The target is a SWIM-type domain-containing protein from Lampyrinae, possibly a single domain of it.

Target sequence: MALVRELSFALLNDAEESYKQNGKFLEEVLQSLHDVFGEVFVKSADFLETGEVVRYETPNAIRAVLKVGNKKEVYTLFDDINFCHCGTFARVLSGEGLLTCEHVLAARLARISGRMKVNRLTDLQYVEFVSDLVDYIKE

Starting nanobody, numbered sequentially along the chain: QVQLQESGGGLVQAGGSLRLSCAASGSTFNSHVMGWYRQAPGKQREFVAISSSEFVILAGSVKGRFTISRDNAKNTVYLQMNSLEPEDTAVYYCNVLQNGQRYWGQGTQVTVSA

The predicted pose of the binder on its target:
């Protein structure tokens, strides 16, 4: 599982480089993503069409969180961290053979393709924005 | 709620062609992921093709023979199947994925005789 996960992220890095060179997802790249991620890739494509990936960052961009959501649900992610609070990711953690969830994958694809919206916050706004997570942990 | 209406299946000789259609209706006049899966007797349902507003993916076994397209104004997806082989015999299901919810059609039988 760990080796397959590392190879899967290498595929995403290759997809990013290909996108930089070509300005679009090439058919070969899309096929590889579907071969590796399967139905999670199909769900991520739906998410890209019907939802939003928004990066909220401090003025120096050193700290950021991502909100990945649609009208049904919204999740908080951290950039470059393979983790989500969704039910699909619980199956990843239980060892059911999934590599990631549609939210993590959609966020990465949005970054690769320039579909990520960026909201710059003041440092105070950023602290308030993430305060629910901090308050949850303190309890 | 999405409702799917499939058409275009039938019997065809090997080497022939068919065009399947699937119209989505209800609250789905916006862009969404549409596609085709198929299930042969005694086998699991398998991916054939999907189309989104951004891209198209076809299964390797049908690439070069099948083409997927869509008419967003009619909220309809098409599967053009050329150079059909007996191994393509299956029930073909239209599929729509919208806001994380998957909708299936009733299926249309495609039979390819030798």
């Amino acid at each position: 599982m760990a080796l397959v996960r590392e190879l899967s992220f290498a595929l995403l890095n290759d997809a990013e480089e290909s996108y930089k060179q070509n300005g679009k997802f090439l058919e070969e790249v899309l096929q590889s993503l579907h071969d590796v991620f399967g139905e999670v890739f199909v769900k991520s494509a739906d998410f890209l069409e019907t939802g939003e990936v928004v990066r909220y960052e401090t003025p120096n961009a050193i700290r950021a969180v991502l909100k990945v959501g649609n009208k049904k649900e919204v999740y908080t992610l951290f950039d470059d961290i393979n983790f989500c609070h969704c039910g699909t990711f619980a199956r990843v953690l239980s060892g059911e053979g999934l590599l990631t969830c549609e939210h993590v994958l959609a966020a990465r694809l949005a970054r690769i393709s320039g579909r990520m919206k960026v909201n710059r916050l003041t440092d105070l706004q950023y602290v308030e924005f993430v305060s629910d997570l901090v308050d949850y942990i303190k309890e | 709620q999405v409702q799917l209406q499939e058409s275009g299946g039938g019997l065809v000789q090997a080497g022939g062609s068919l065009r399947l259609s699937c119209a989505a209706s209800g609250s789905t006049f916006n862009s969404h992921v549409m596609g085709w899966y198929r299930q042969a007797p005694g086998k699991q349902r398998e991916f054939v093709a999907i189309s989104s507003s951004e891209f198209v993916i076809l299964a390797g076994s049908v690439k070069g023979r099948f083409t997927i397209s869509r008419d967003n104004a009619k909220n309809t997806v098409y599967l053009q199947m050329n150079s059909l082989e007996p191994e393509d015999t299956a029930v073909y299901y239209c599929n729509v994925l919208q806001n994380g919810q998957r909708y299936w059609g009733q299926g249309t039988q495609v039979t390819v005789s030798a």

All structures and effects described here come from computation, not from experiment.

The first step edits the nanobody's serine 53 to aspartate and leucine 97 to phenylalanine. Ser53, in CDR2, hydrogen-bonds to target Glu49, while Leu97, in CDR3, rests against target Val42, Lys43 and Asp46. The pair underperforms badly in silico, yielding no dependable model of the complex. Charge repulsion from Glu49 or crowding by the ring could be responsible.

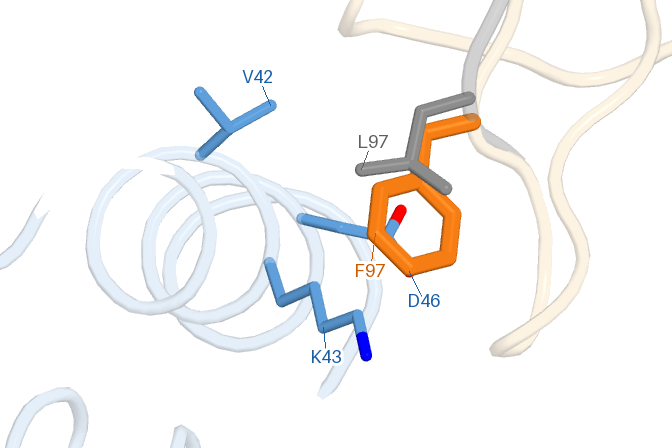
Leucine 97 to phenylalanine beside target Val42, Lys43 and Asp46, with the old side chain gray, the new one orange and target residues blue. These views use one predicted model apiece and draw its polar contacts as dashes; only those that persist from model to model count as bonds in the text.

Next comes arginine 102 to phenylalanine, replacing a CDR3 residue that forms a salt bridge with target Glu39. This edit outperforms the starting design in silico and becomes the current lead. The ring lies against target Glu39, Val42 and Lys43. Covering the valine and the nonpolar stretches of the charged side chains apparently outweighs losing the salt bridge and nearby hydrogen bonds.

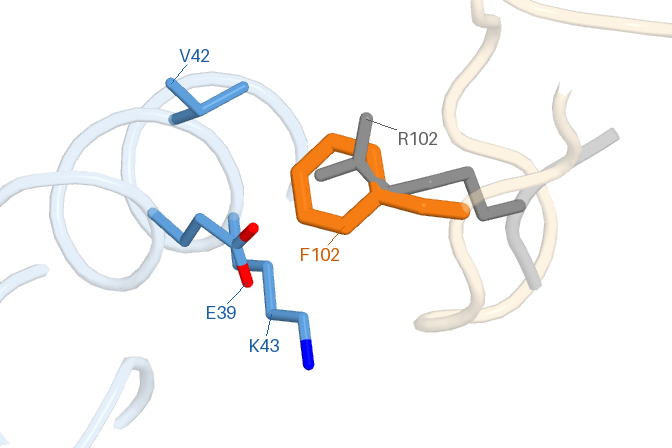
Arginine 102 to phenylalanine, with target Glu39, Val42 and Lys43.

Step three combines serine 52 to aspartate with glycine 100 to arginine. The binder's Ser52 hydrogen-bonds to target Glu49, and its Gly100 only grazes target Lys43. In silico, the variant underperforms the current lead. Arg100 gains salt bridges to target Glu52 and Glu73 and touches target Phe47, but Asp52 puts a negative charge near Glu49. That repulsion may outweigh the gains, though neither edit is tested alone.

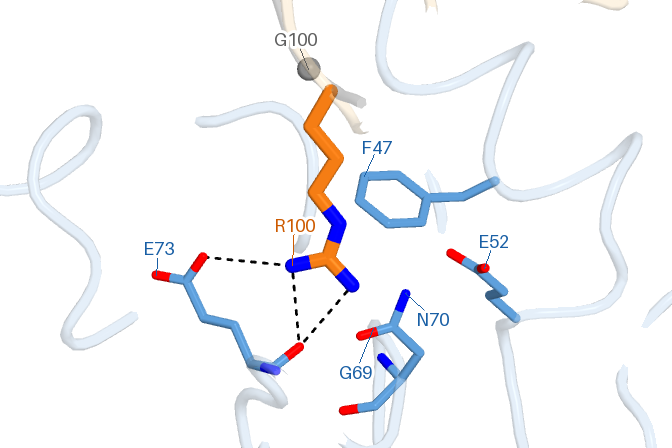
Glycine 100 to arginine, with target Phe47, Glu52 and Glu73.

Histidine 32 to tyrosine is then paired with isoleucine 50 to leucine. His32, in CDR1, contacts target Glu49 and Thr50, and Ile50, in CDR2, contacts target His34. Together the edits underperform in silico. Tyr32 keeps the same partners, while Leu50 touches target Val42 instead of His34. These modest changes do not clearly explain the decline.

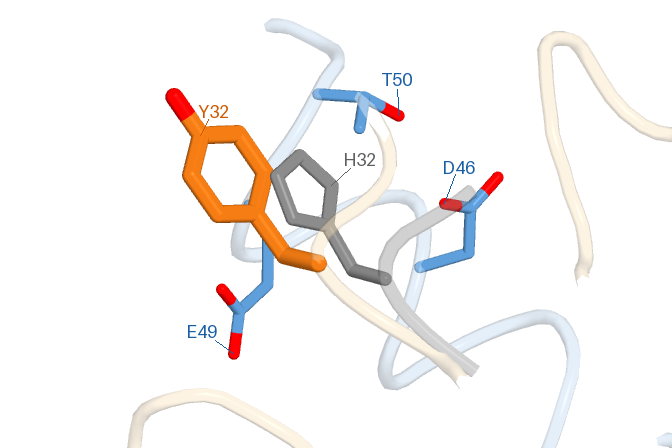
Histidine 32 to tyrosine, with target Asp46, Glu49 and Thr50.

The fifth step makes valine 56 to histidine and leucine 97 to arginine. Val56 has no consistent target contact, whereas Leu97 sits against target Val42, Lys43 and Asp46. The result underperforms by a wide margin in silico, with no reliable placement of the binder. Both replacements of Leu97 now accompany this outcome, suggesting that the site suits a medium-sized aliphatic residue, although each came with another edit.

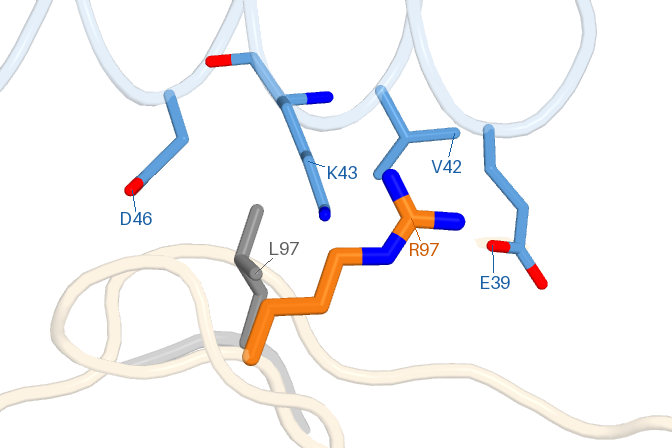
Leucine 97 to arginine, overlaid on the earlier design's pose, with target Glu39, Val42, Lys43 and Asp46.

Serine 53 to valine removes the hydroxyl from a residue that hydrogen-bonds to target Glu49. It roughly ties in silico, so the current lead stays. Val53 leans against Glu49 and bonds to it through the backbone, which seems enough to make the hydroxyl dispensable.

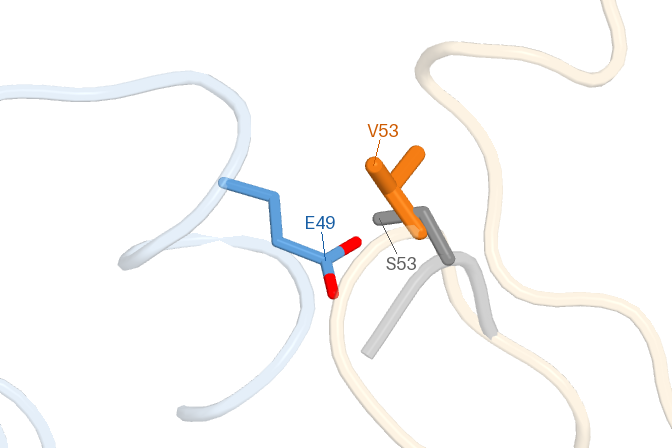
Serine 53 to valine, with target Glu49.

In step seven, isoleucine 50 to phenylalanine accompanies serine 53 to proline. The old residues touch target His34 and hydrogen-bond to target Glu49, respectively. This combination severely underperforms in silico and leaves the binding arrangement uncertain. The ring may be too bulky, or proline, which has no backbone NH and restricts loop shape, may disrupt the approach to Glu49.

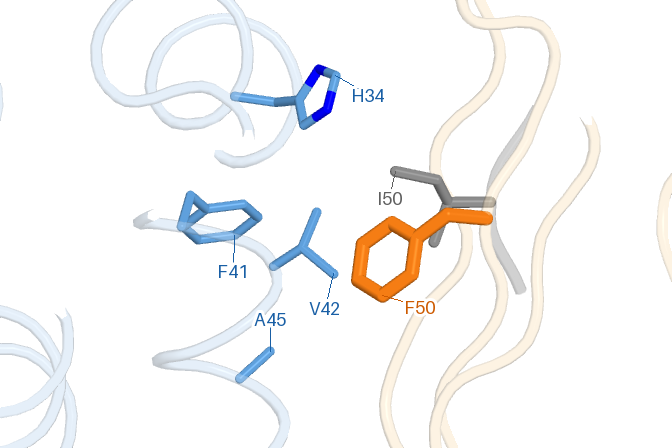
Isoleucine 50 to phenylalanine, with target His34, Phe41, Val42 and Ala45.

The following step brings isoleucine 57 to proline and asparagine 99 to glutamine. Ile57, in CDR2, nestles against target Leu30, Gln31 and Phe41, while Asn99, in CDR3, just brushes target Lys72. In silico the design falls far behind, underperforming with no trustworthy model of the complex. Proline is the likelier cause, since it could distort CDR2 at a largely hydrophobic patch, but the edits are not separated.

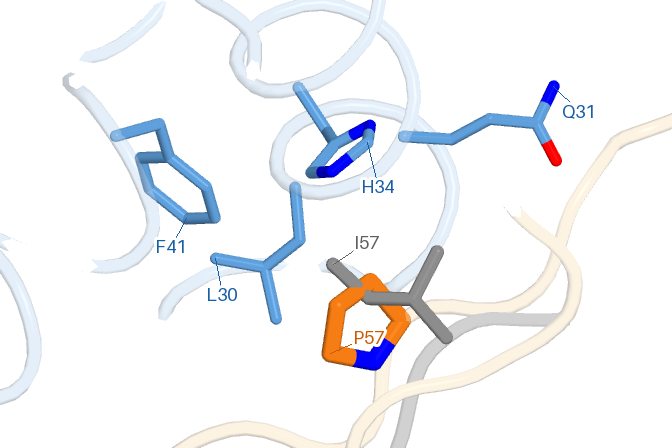
Isoleucine 57 to proline, with target Leu30, Gln31, His34 and Phe41.

Step nine joins asparagine 99 to serine with phenylalanine 102 to arginine. Asn99 has only its faint contact with target Lys72, and Phe102 covers target Glu39, Val42 and Lys43. The variant underperforms the current lead in silico. Ser99 skims target Asp46 and Thr50, and Arg102 recovers its salt bridge to Glu39. As in step two, the ring's broader coverage appears more valuable than the charge pair.

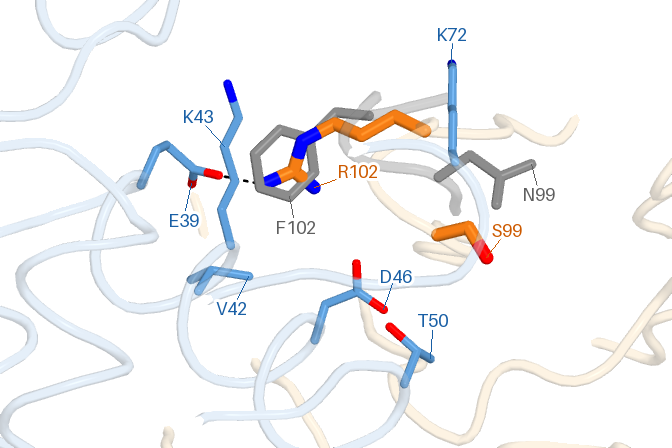
Phenylalanine 102 to arginine and asparagine 99 to serine, with target Glu39, Val42, Lys43, Asp46, Thr50 and Lys72.

Serine 53 to glycine and glutamate 54 to leucine come next. Ser53 hydrogen-bonds to target Glu49, and Glu54 forms a salt bridge with target Arg115 while lying against the like-charged Glu49. Performance in silico is about level, and neither edit is kept. Both new residues make backbone hydrogen bonds with Glu49, and Leu54 also contacts target Leu48. Added packing and relief from repulsion may offset the lost salt bridge.

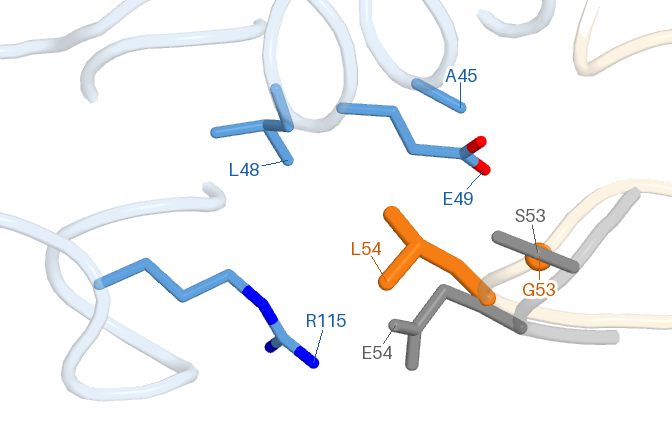
Glutamate 54 to leucine and serine 53 to glycine, with target Ala45, Leu48, Glu49 and Arg115.

Step eleven is phenylalanine 55 to leucine, at a CDR2 position whose ring sits among target Leu30, Phe41 and Ala45. The edit underperforms in silico. Leu55 keeps Leu30 and Ala45 but no longer reaches Phe41, and the salt bridge from binder Lys63 to target Glu27 also disappears. The smaller side chain probably underfills this hydrophobic patch.

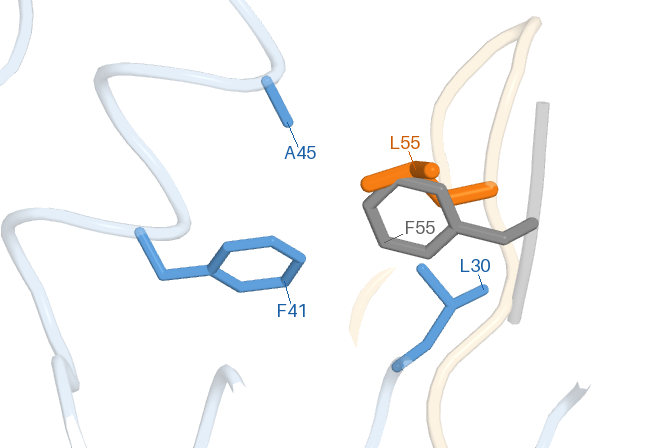
Phenylalanine 55 to leucine, with target Leu30, Phe41 and Ala45.

Isoleucine 57 to leucine is then combined with glycine 100 to asparagine. Ile57 contacts target Leu30, Gln31 and Phe41, while Gly100 makes marginal contact with target Lys43. The pair outperforms in silico and is carried forward as the current lead. Leu57 trades Phe41 for target His34, and Asn100 makes a backbone hydrogen bond with Lys43 and a hydrogen bond to target Glu102. Those polar contacts plausibly help, although the reshaped packing at position 57 may contribute too.

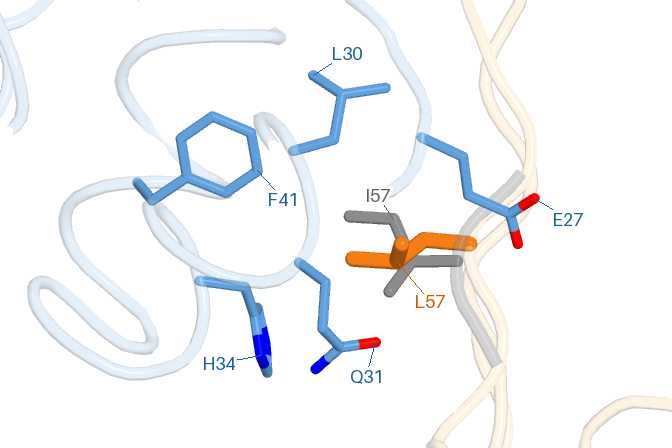
Isoleucine 57 to leucine, with target Leu30, Gln31, His34 and Phe41.

Step thirteen tries histidine 32 to serine, where the histidine now touches target Thr50. The variant performs about the same in silico and is set aside. Ser32 hydrogen-bonds to target Asp46 and Glu49, which may simply balance the lost contact with Thr50.

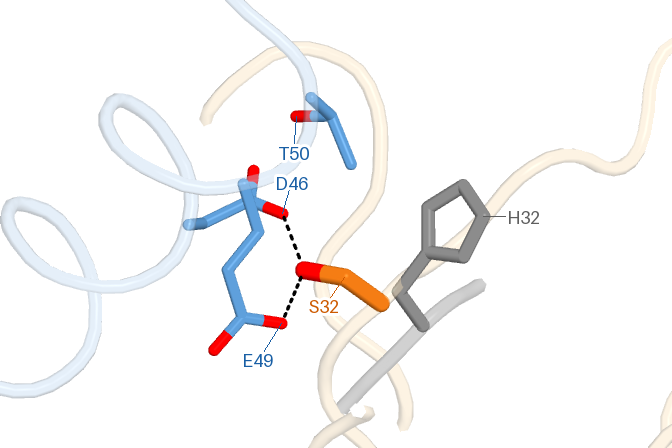
Histidine 32 to serine, with target Asp46, Glu49 and Thr50.

Alanine 59 to arginine comes with asparagine 100 to glutamate in the next step. Ala59 makes no lasting target contact, while Asn100 hydrogen-bonds with target Lys43 and Glu102. Against the current lead, these edits underperform in silico. Arg59 finds no steady partner either. Glu100 gains a hydrogen bond to target His103 but loses the earlier ones and sits near the negative Glu102, making repulsion a likely contributor.

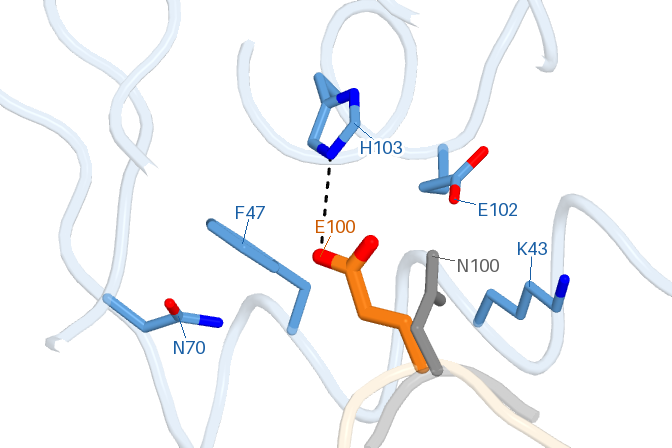
Asparagine 100 to glutamate, with target Lys43, Phe47, Glu102 and His103.

Step fifteen pairs histidine 32 to arginine with leucine 58 to tyrosine. His32 rests on target Thr50, and Leu58, in CDR2, lightly touches target Gln31. The design outperforms in silico and becomes the current lead. Arg32 keeps Thr50 and adds a salt bridge to target Asp46, while Tyr58 stays peripheral. Adding a charge pair without giving up packing, which neither tyrosine nor serine achieved here, is the likelier explanation, though the arginine is not tested alone.

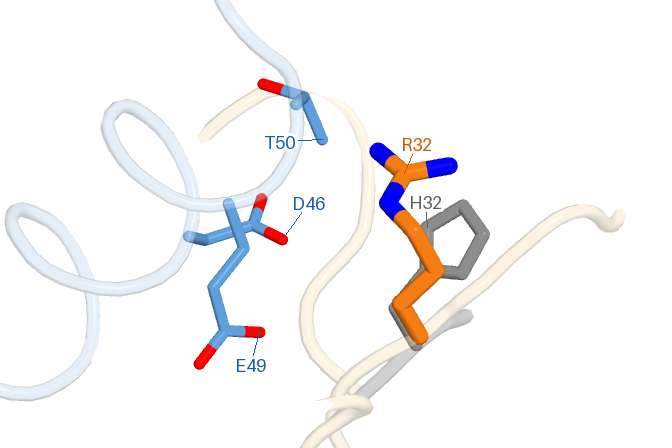
Histidine 32 to arginine, with target Asp46, Glu49 and Thr50.

This design is the best overall, carrying Arg32, Leu57, Tyr58, Asn100 and Phe102. It far outperforms the starting nanobody in silico, and its interface is predicted with confidence.

Final sequence: QVQLQESGGGLVQAGGSLRLSCAASGSTFNSRVMGWYRQAPGKQREFVAISSSEFVLYAGSVKGRFTISRDNAKNTVYLQMNSLEPEDTAVYYCNVLQNNQFYWGQGTQVTVSA

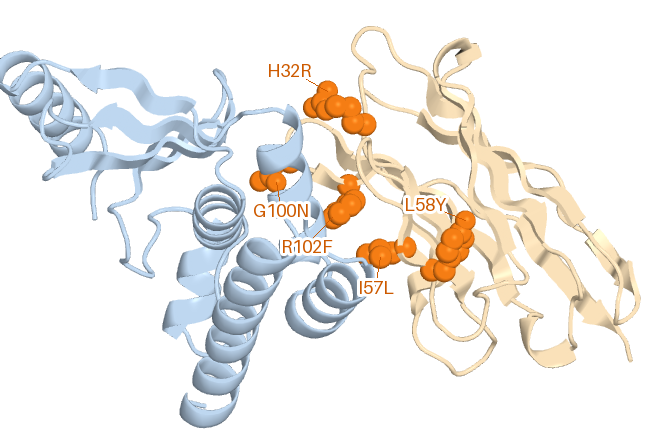
The final complex, with the target pale blue, the binder pale orange and side chains that differ from the start shown as orange spheres.

The predictions favor a binder that covers this target's helical face with well-fitted hydrophobic side chains. Aromatic rings suit binder position 55, against target Leu30, Phe41 and Ala45, and position 102, against target Glu39, Val42 and Lys43. The best design keeps medium-sized aliphatic residues at binder positions 50, 57 and 97, covering the target's Leu30, His34 and Val42.

Around this core, the predictions favor polar groups matched to the target's acidic residues: binder Arg32 for Asp46, Ser52 for Glu49, and the neutral amide of Asn100 for Glu102. Binder positions 53 and 54 are more tolerant, with backbone hydrogen bonds to Glu49 apparently sufficient. The models argue against shrinking binder Phe55 to leucine or trading Phe102 for a salt bridge. On the less certain evidence of paired edits, they also disfavor new negative charges near target Glu49 or Glu102, proline at binder position 53 or 57, and larger side chains at binder position 50 or 97.